The target is a SPOR domain-containing protein from Helicobacter bizzozeronii, and the sequence used may represent a single domain of it. The binding site takes in strand, helix and loop residues, mixing hydrophobic side chains with polar groups and backbone available for hydrogen bonding.

Target sequence: VPTPIPQNPAPKALSAPSIPKGFYLQVGVFSKTPNPHFLEQIKQYPHQVQEINGQKRYLIGPYANREQADAQIAPITEHIGKPVHVEIK

The binder is a 122-residue nanobody, numbered sequentially along its chain rather than by an antibody scheme.

Starting sequence: DVQLVESGGGSVQAGGSLRLSCAASGRTSDLFLMAWFRQAPGKEREFVVAIVRSSGSTSYADSVKGRFTISVDNAKDTVYLQMNSLKPEDTAVYYCAAAERYYDDWRYYKYWGLGTQVTVSS

Here is the predicted structure of the unmutated complex.
């Protein structure tokens, strides 16, 4: 059985040129066509898609600060899965 | 900690059926997505199917669509994979996996079972 990739906080070293600065909640990463149900759910949120190494990372946000992002963790976890914090600097 | 245990693997002739089970134990409340992956000798591990435990939403690889069905029994923290119309190409070790959010790449799944062998003879 392969060892899973550790689930560390999303990368902080590089922001994508088209993604506004701010705090985000990452909810999905897809190497192929994203799950259609996921796509319907994500439409309910302002979000950005970050493409890194052939993967599409879906980031809900931006939020002005960490506290505003944190307030959304519980409802997002219930709806679309437990997010990972990402800050675009 | 989370433990995933697969069962139900075995040998069957082409056209036959098998039903795999994956029982989860431990801190199962964190398991949002449960999935089956498979790996044939000499090939990369590939996605087979996933189910979102709370909603029942499913996603199938094209190669198994219409032949395989995933279901979940949340009272038992168990997912099932009904495999019908089996082909020699389905021969592989089948792994149960789980994640806290949507992923389609096996490298991001945090929890894994040890696998169960499925062998389909022509």
């Amino acid at each position: 059985v392969p060892t899973p990739i550790p689930q560390n906080p999303a990368p902080k070293a590089l922001s994508a040129p088209s993604i506004p600065k701010g705090f985000y909640l990452q909810v999905g990463v897809f190497s192929k066509t994203p799950n259609p149900h996921f796509l319907e759910q994500i439409k309910q949120y302002p979000h950005q898609v970050q493409e890194i190494n052939g993967q599409k990372r879906y980031l809900i946000g931006p939020y002005a600060n960490r506290e505003q992002a944190d307030a959304q963790i519980a409802p997002i976890t219930e709806h679309i899965g437990k997010p990972v914090h990402v800050e675009i600097k | 900690d989370v433990q995933l245990v697969e069962s139900g693997g075995g040998s069957v002739q082409a056209g036959g059926s098998l039903r795999l089970s994956c029982a989860a134990s431990g801190r199962t409340s964190d398991l949002f997505l449960m999935a089956w992956f498979r790996q044939a000798p000499g090939k990369e591990r590939e996605f087979v199917v996933a189910i979102v435990r709370s909603s029942g939403s499913t996603s199938y690889a094209d190669s198994v669509k219409g032949r395989f069905t995933i279901s979940v029994d949340n009272a038992k923290d168990t997912v099932y994979l009904q495999m019908n119309s089996l082909k020699p190409e389905d021969t592989a070790v089948y792994y149960c996996a789980a994640a806290e959010r949507y992923y389609d790449d096996w490298r991001y799944y945090k929890y894994w079972g040890l696998g169960t062998q499925v062998t389909v003879s022509s």

All structures and binding outcomes described here come from computation, not from measurement. Each round applies one or more substitutions to the template, the best design so far, and compares the variant with it.

The starting nanobody engages the target mainly through CDR3. Its Glu100 and Arg101 hydrogen-bond to the backbone of target Lys82, and Tyr102 pairs with the backbone of target Val29. Binder Tyr103, Asp104, Asp105 and Tyr108 cover the target's Val29 to Lys32 stretch and Gln55. Phe32 in CDR1 rests on target Ile80 and Gly81, and Ser57 in CDR2 on target His37.

In round 1, Tyr109Phe/Lys110Tyr gives a much poorer predicted binder. Neither CDR3 residue has a persistent target contact in the template, yet the variant cannot be placed on the target with confidence. The contacts do not explain this, and the two substitutions cannot be assessed separately.

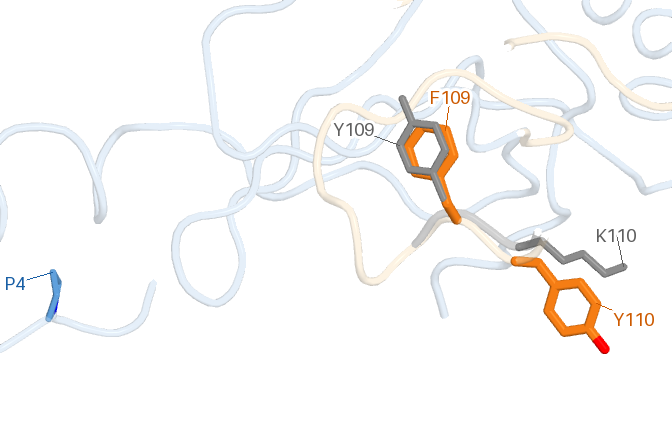
Tyr109Phe/Lys110Tyr with target Pro4, showing old side chains in gray, new ones in orange and target residues in blue. Each close-up shows one of several predicted models, with close polar atoms joined by dashes; a bond that most other predictions lack is treated as absent in the text.

Round 2 tests Trp106Thr, which scores far below the template. This CDR3 tryptophan also lacks steady contact with the target, but the model finds no reliable binding mode without it. Its large ring may support the conformation of the loop in a way that a small, branched threonine cannot.

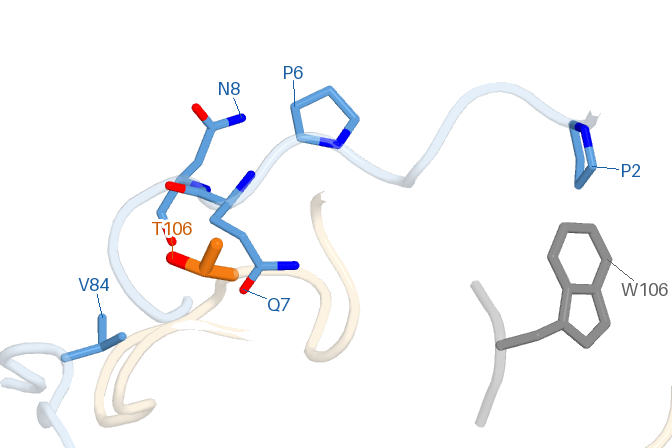
Trp106Thr overlaid on the template's pose, with target Pro6, Gln7, Asn8 and Val84.

Tyr108Gly, in round 3, is predicted to be harmful. The CDR3 tyrosine lies against target Val29 and Gln55 and hydrogen-bonds to the latter, whereas glycine keeps no lasting contact. Binder Arg101 gains packing on target Val27, but this apparently does not make up for the missing side chain.

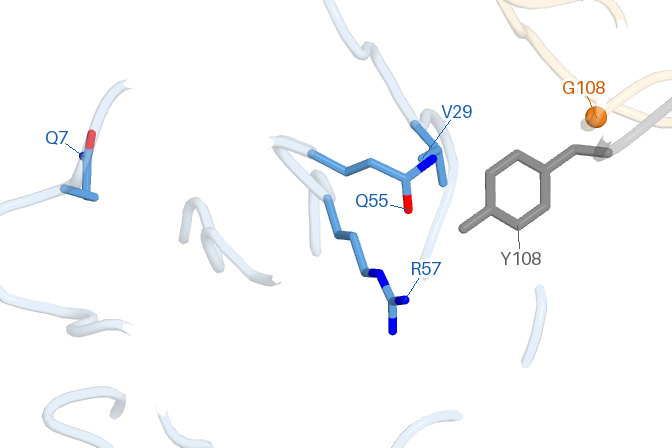
Tyr108Gly with target Val29, Gln55 and Arg57.

The round 4 variant, Glu100Pro, is expected to be a weaker binder. Proline retains the main-chain hydrogen bond to target Lys82 but loses the glutamate's packing against that residue. It also removes a negative charge beside the lysine and restricts the CDR3 backbone, either of which could contribute.

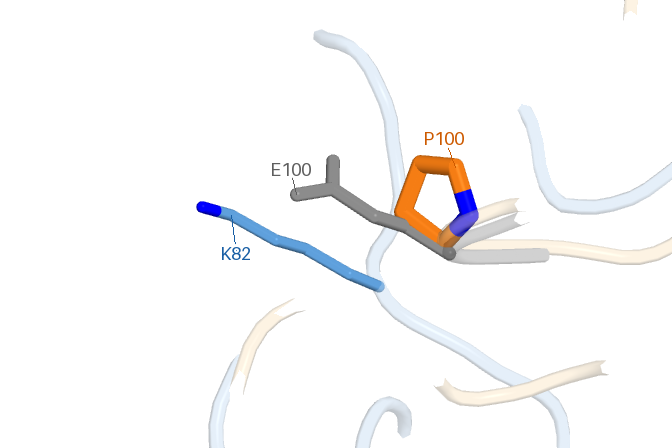
Glu100Pro with target Lys82.

In round 5, Ser59Thr/Tyr102Arg is computed to be strongly unfavorable, and no dependable pose emerges. Ser59 in CDR2 only grazes target Asn35. Tyr102, besides its backbone pairing, packs against target Phe30, Asn35, Phe38 and Ile80 and hydrogen-bonds to Gln41. A flexible, charged arginine is probably ill suited to these largely hydrophobic surroundings, although its effect is not isolated.

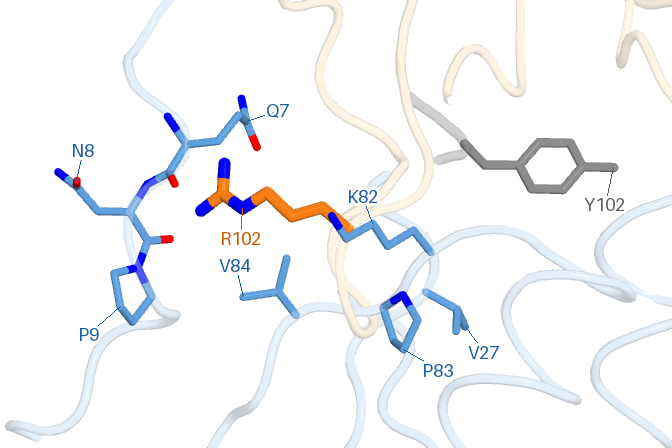
Tyr102Arg overlaid on the template's pose, with target Val27, Lys82, Pro83 and Val84.

Round 6 introduces Asp104Leu/Arg107Gln, and the result is a far poorer predicted binder. In the template, Asp104 sits against target Phe30 and Ser31 and hydrogen-bonds to the backbone of target Ser31 and Lys32, while Arg107 has no stable target contact. The variant's placement is uncertain. Leucine cannot accept hydrogen bonds as a carboxylate does, which is a plausible cause, but the change at 107 may also matter.

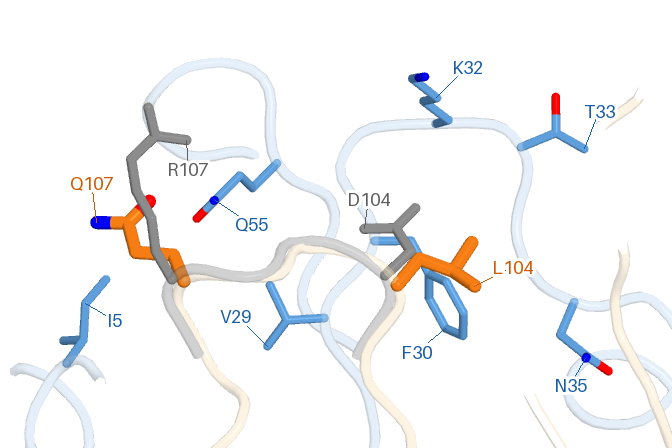
Asp104Leu/Arg107Gln overlaid on the template's pose, with target Val29, Phe30, Lys32 and Asn35.

Tyr102Lys/Lys110Arg scores well below the template in round 7, with no confident model of the complex. The exchange at 110 conserves charge and lies away from the steady contacts, whereas that at 102 replaces a closely packed ring with a cation. The resemblance to round 5 suggests that positive charge is unwelcome at 102, though both variants carry a second substitution.

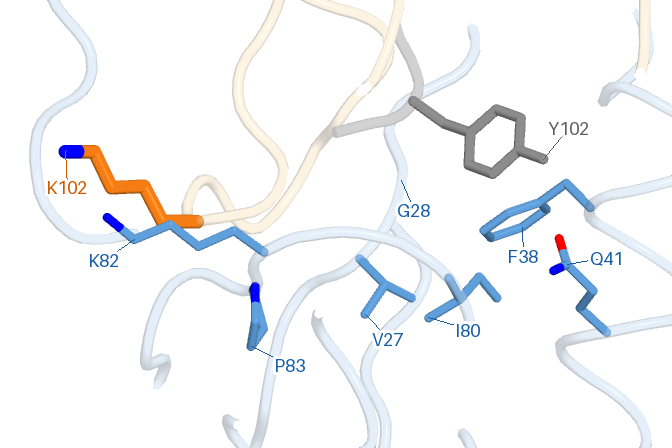
Tyr102Lys overlaid on the template's pose, with target Val27, Phe38, Gln41 and Ile80.

In round 8, Phe32Tyr/Ser57Tyr yields a better predicted binder. Binder Tyr32 keeps the packing on target Ile80 and Gly81 and adds a hydrogen bond to Gln41, while Tyr102 loses its own bond to that glutamine. The larger ring at 57 reaches target Asn35 as well as His37. Elsewhere, binder Asp30 forms a salt bridge with target Lys82, Ser55 hydrogen-bonds to target His37, and Arg101 packs against target Val27. The gain probably reflects fuller engagement of CDR1 and CDR2, but cannot be assigned to either tyrosine alone. This variant becomes the template.

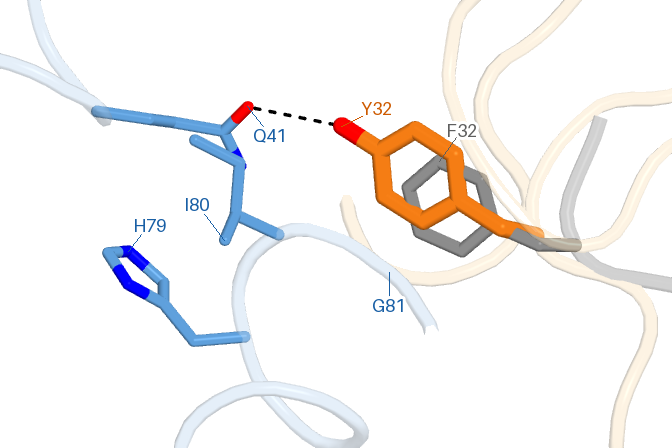
Phe32Tyr with target Gln41, His79, Ile80 and Gly81.

Arg101Phe, tested in round 9, is predicted to be very harmful. The CDR3 arginine lies along target Val27 and Val84 and hydrogen-bonds to the backbone of Lys82; with phenylalanine, the model no longer settles on a pose. A rigid ring with no hydrogen-bond donor seems unable to replace a side chain that combines an aliphatic stem with a polar tip.

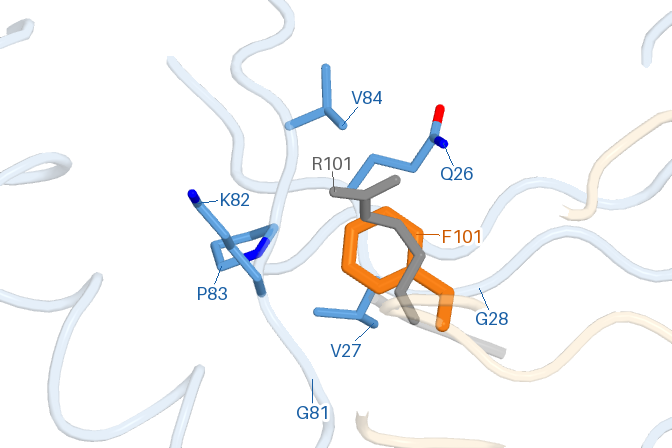
Arg101Phe overlaid on the template's pose, with target Val27, Lys82 and Val84.

Round 10 makes the substitution Tyr108Asn, which is expected to give a much stronger binder. In the current template, Tyr108 only packs against target Val29 and no longer has its initial hydrogen bond to Gln55. Asparagine gives up the packing and restores a bond to Gln55. Nearby, a hydrogen bond to target Ser31 passes from binder Asp104 to Asp105. Taken with the glycine result, this suggests that the position benefits from a compact polar side chain able to reach the glutamine. Asn108 joins Tyr32 and Tyr57 in the template.

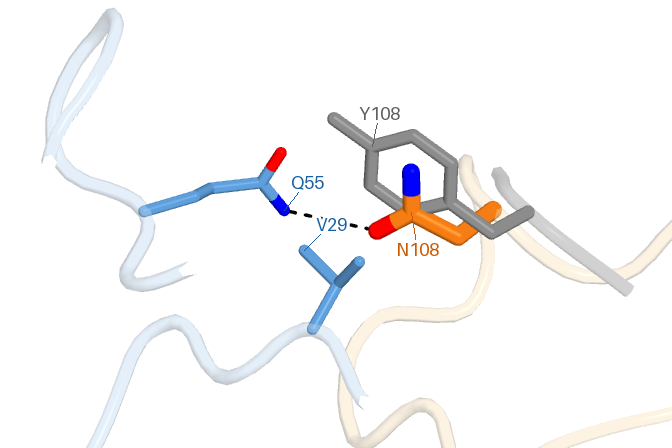
Tyr108Asn with target Val29 and Gln55.

In round 11, Tyr32Lys/Tyr57Asn is computed to be highly unfavorable. Lysine at binder position 32 holds none of the tyrosine's contacts with target Gln41, Ile80 and Gly81, and Asn57 touches target His37 but no longer Asn35. Hydrogen bonds from binder Tyr102 to target Asn35 and from Asn108 to target Gln55 also disappear. Removing both rings thus appears to disturb CDR3 as well as the loops that carry them.

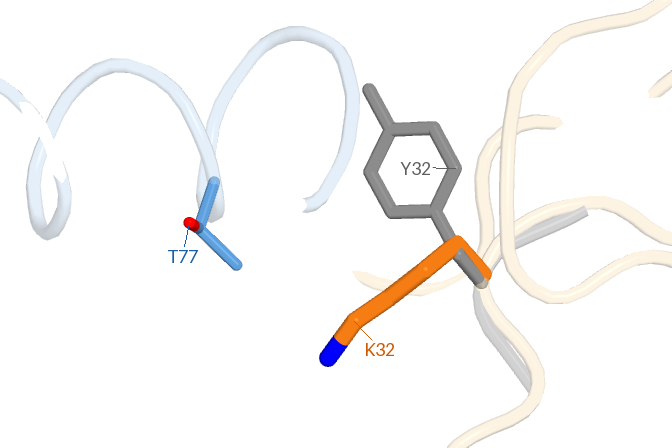
Tyr32Lys with target Thr77, the template overlaid on the variant's pose.

The Tyr32Asn/Ser55Val variant of round 12 scores far below the template and has no well-defined binding mode. Asparagine is probably too short to both cover target Ile80 and Gly81 and reach Gln41 as the tyrosine does. Valine lacks the hydroxyl that lets Ser55 bond to target His37. Either loss could account for the result.

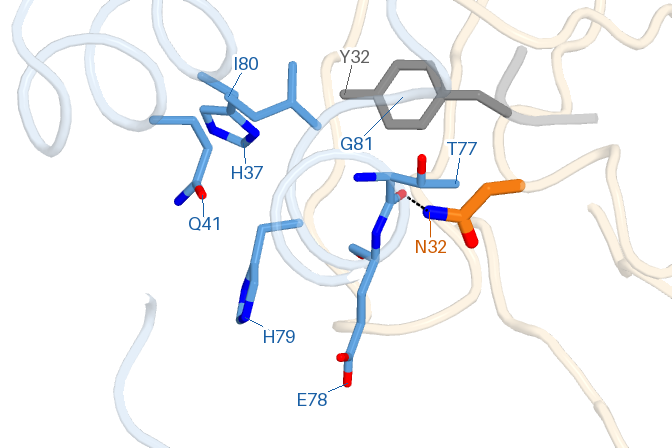
Tyr32Asn with target His37, Gln41, Ile80 and Gly81.

Round 13 examines Arg101Pro, a much poorer predicted binder that the model cannot position reliably. Proline has neither the reach to span target Val27 and Val84 nor a donor for the backbone of Lys82, and it may distort CDR3. Together with round 9, this suggests that hydrophobic character alone is insufficient at 101.

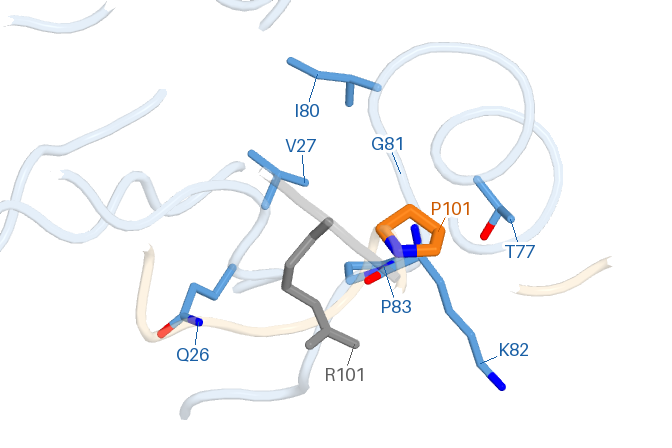
Arg101Pro overlaid on the template's pose, with target Val27, Gly81 and Lys82.

Asp30Ser/Tyr32Phe is predicted to be harmful in round 14. Serine loses the aspartate's salt bridge and packing with target Lys82, while phenylalanine stays on target Ile80 and Gly81 without bonding to Gln41. The bond from binder Ser55 to target His37 also goes. Binder Tyr102 switches its hydrogen bond from target Asn35 to His37 and gains packing on Phe38 and Ile80. That rearrangement seems not to offset the polar contacts lost from CDR1, whose separate contributions remain unresolved.

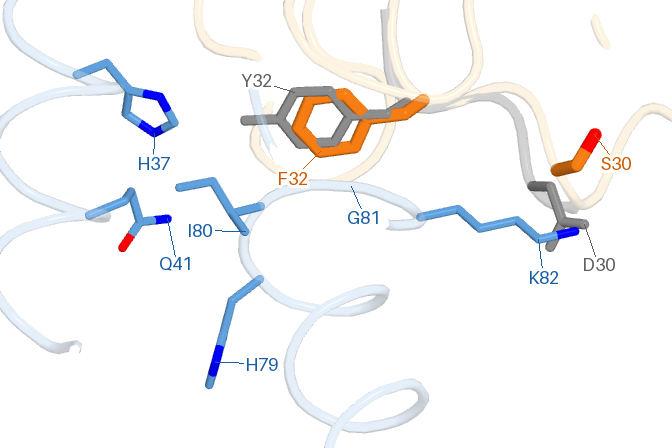
Asp30Ser/Tyr32Phe with target Gln41, Ile80, Gly81 and Lys82.

In round 15, Tyr32Trp/Asn108Phe is expected to be a much weaker binder. Tryptophan still covers target Ile80 and Gly81, and phenylalanine lies against target Val29 and Gln55, but the hydrogen bonds to Gln41 and Gln55 are gone. Binder Asp30 also loses target Lys82, and Ser55 its bond to target His37. In return, binder Arg101 meets target Gly81 and Asp104 regains a bond to target Ser31. Aromatic bulk appears to be a poor exchange for the polar pairings, although neither substitution is tested alone.

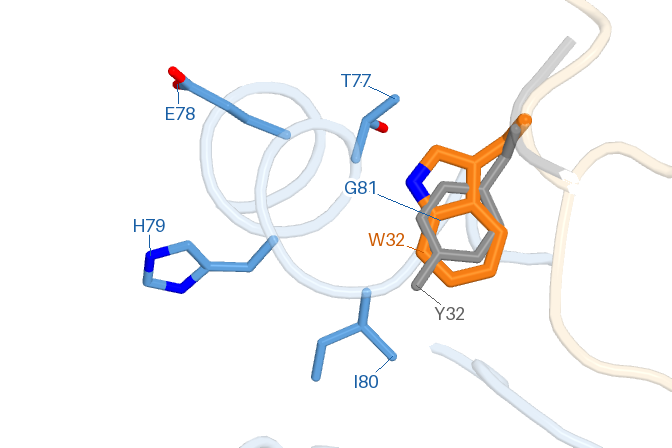
Tyr32Trp with target His79, Ile80 and Gly81, the template overlaid on the variant's pose.

Tyr102Phe, in round 16, scores below the template. Phenylalanine preserves the backbone pairing with target Val29 and the packing on Phe30, but merely rests against Asn35, to which the tyrosine hydrogen-bonds. Since only a hydroxyl is removed, that bond is the likely source of the difference.

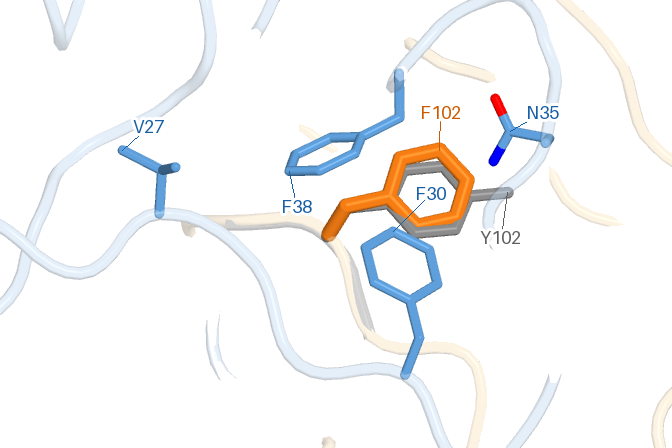
Tyr102Phe with target Val27, Phe30, Asn35 and Phe38.

The best design overall is the round 10 variant, which carries Phe32Tyr/Ser57Tyr/Tyr108Asn. It is a far better predicted binder than the starting nanobody, and its interface is modelled with confidence.

Final sequence: DVQLVESGGGSVQAGGSLRLSCAASGRTSDLYLMAWFRQAPGKEREFVVAIVRSSGYTSYADSVKGRFTISVDNAKDTVYLQMNSLKPEDTAVYYCAAAERYYDDWRNYKYWGLGTQVTVSS

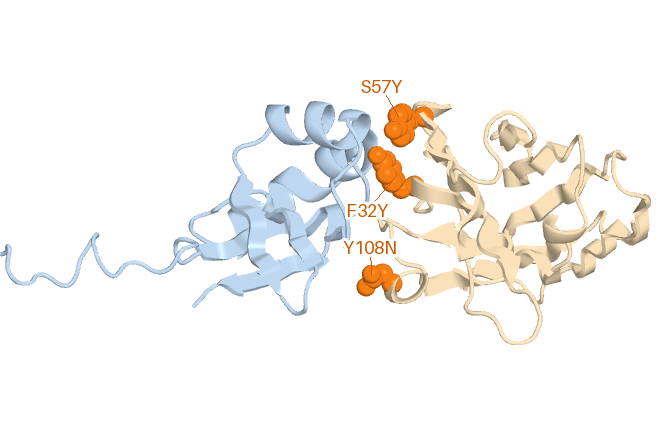
The final complex, with the target in pale blue, the binder in pale orange and side chains that differ from the start as orange spheres.

For this target, the predictions favor a CDR3 that pairs with the backbone at target Val29 and Lys82 and combines packing with hydrogen bonding. The preferred binder residues are glutamate at 100 against target Lys82, arginine at 101 across target Val27 and Val84, and tyrosine at 102 for target Phe30 and Asn35. Position 108 does best with a compact amide directed at target Gln55. The aspartates at 104 and 105 suit the target's loop around Ser31, although neither is varied alone.

Outside CDR3, evidence from paired substitutions favors tyrosine at 32 for target Gln41, Ile80 and Gly81, and tyrosine at 57 for target Asn35 and His37. These are supported by an acidic residue at 30 facing target Lys82 and a small hydroxyl side chain at 55 facing target His37.

The predictions argue against proline at 100 or 101, phenylalanine at 101, glycine at 108 and, less directly, positive charge at 32 or 102. They also discourage trading hydrogen-bonding groups for purely hydrophobic ones. Trp106 and the Tyr109/Lys110 pair are best retained, since replacing them is computed to be costly even though they make no steady contact with the target.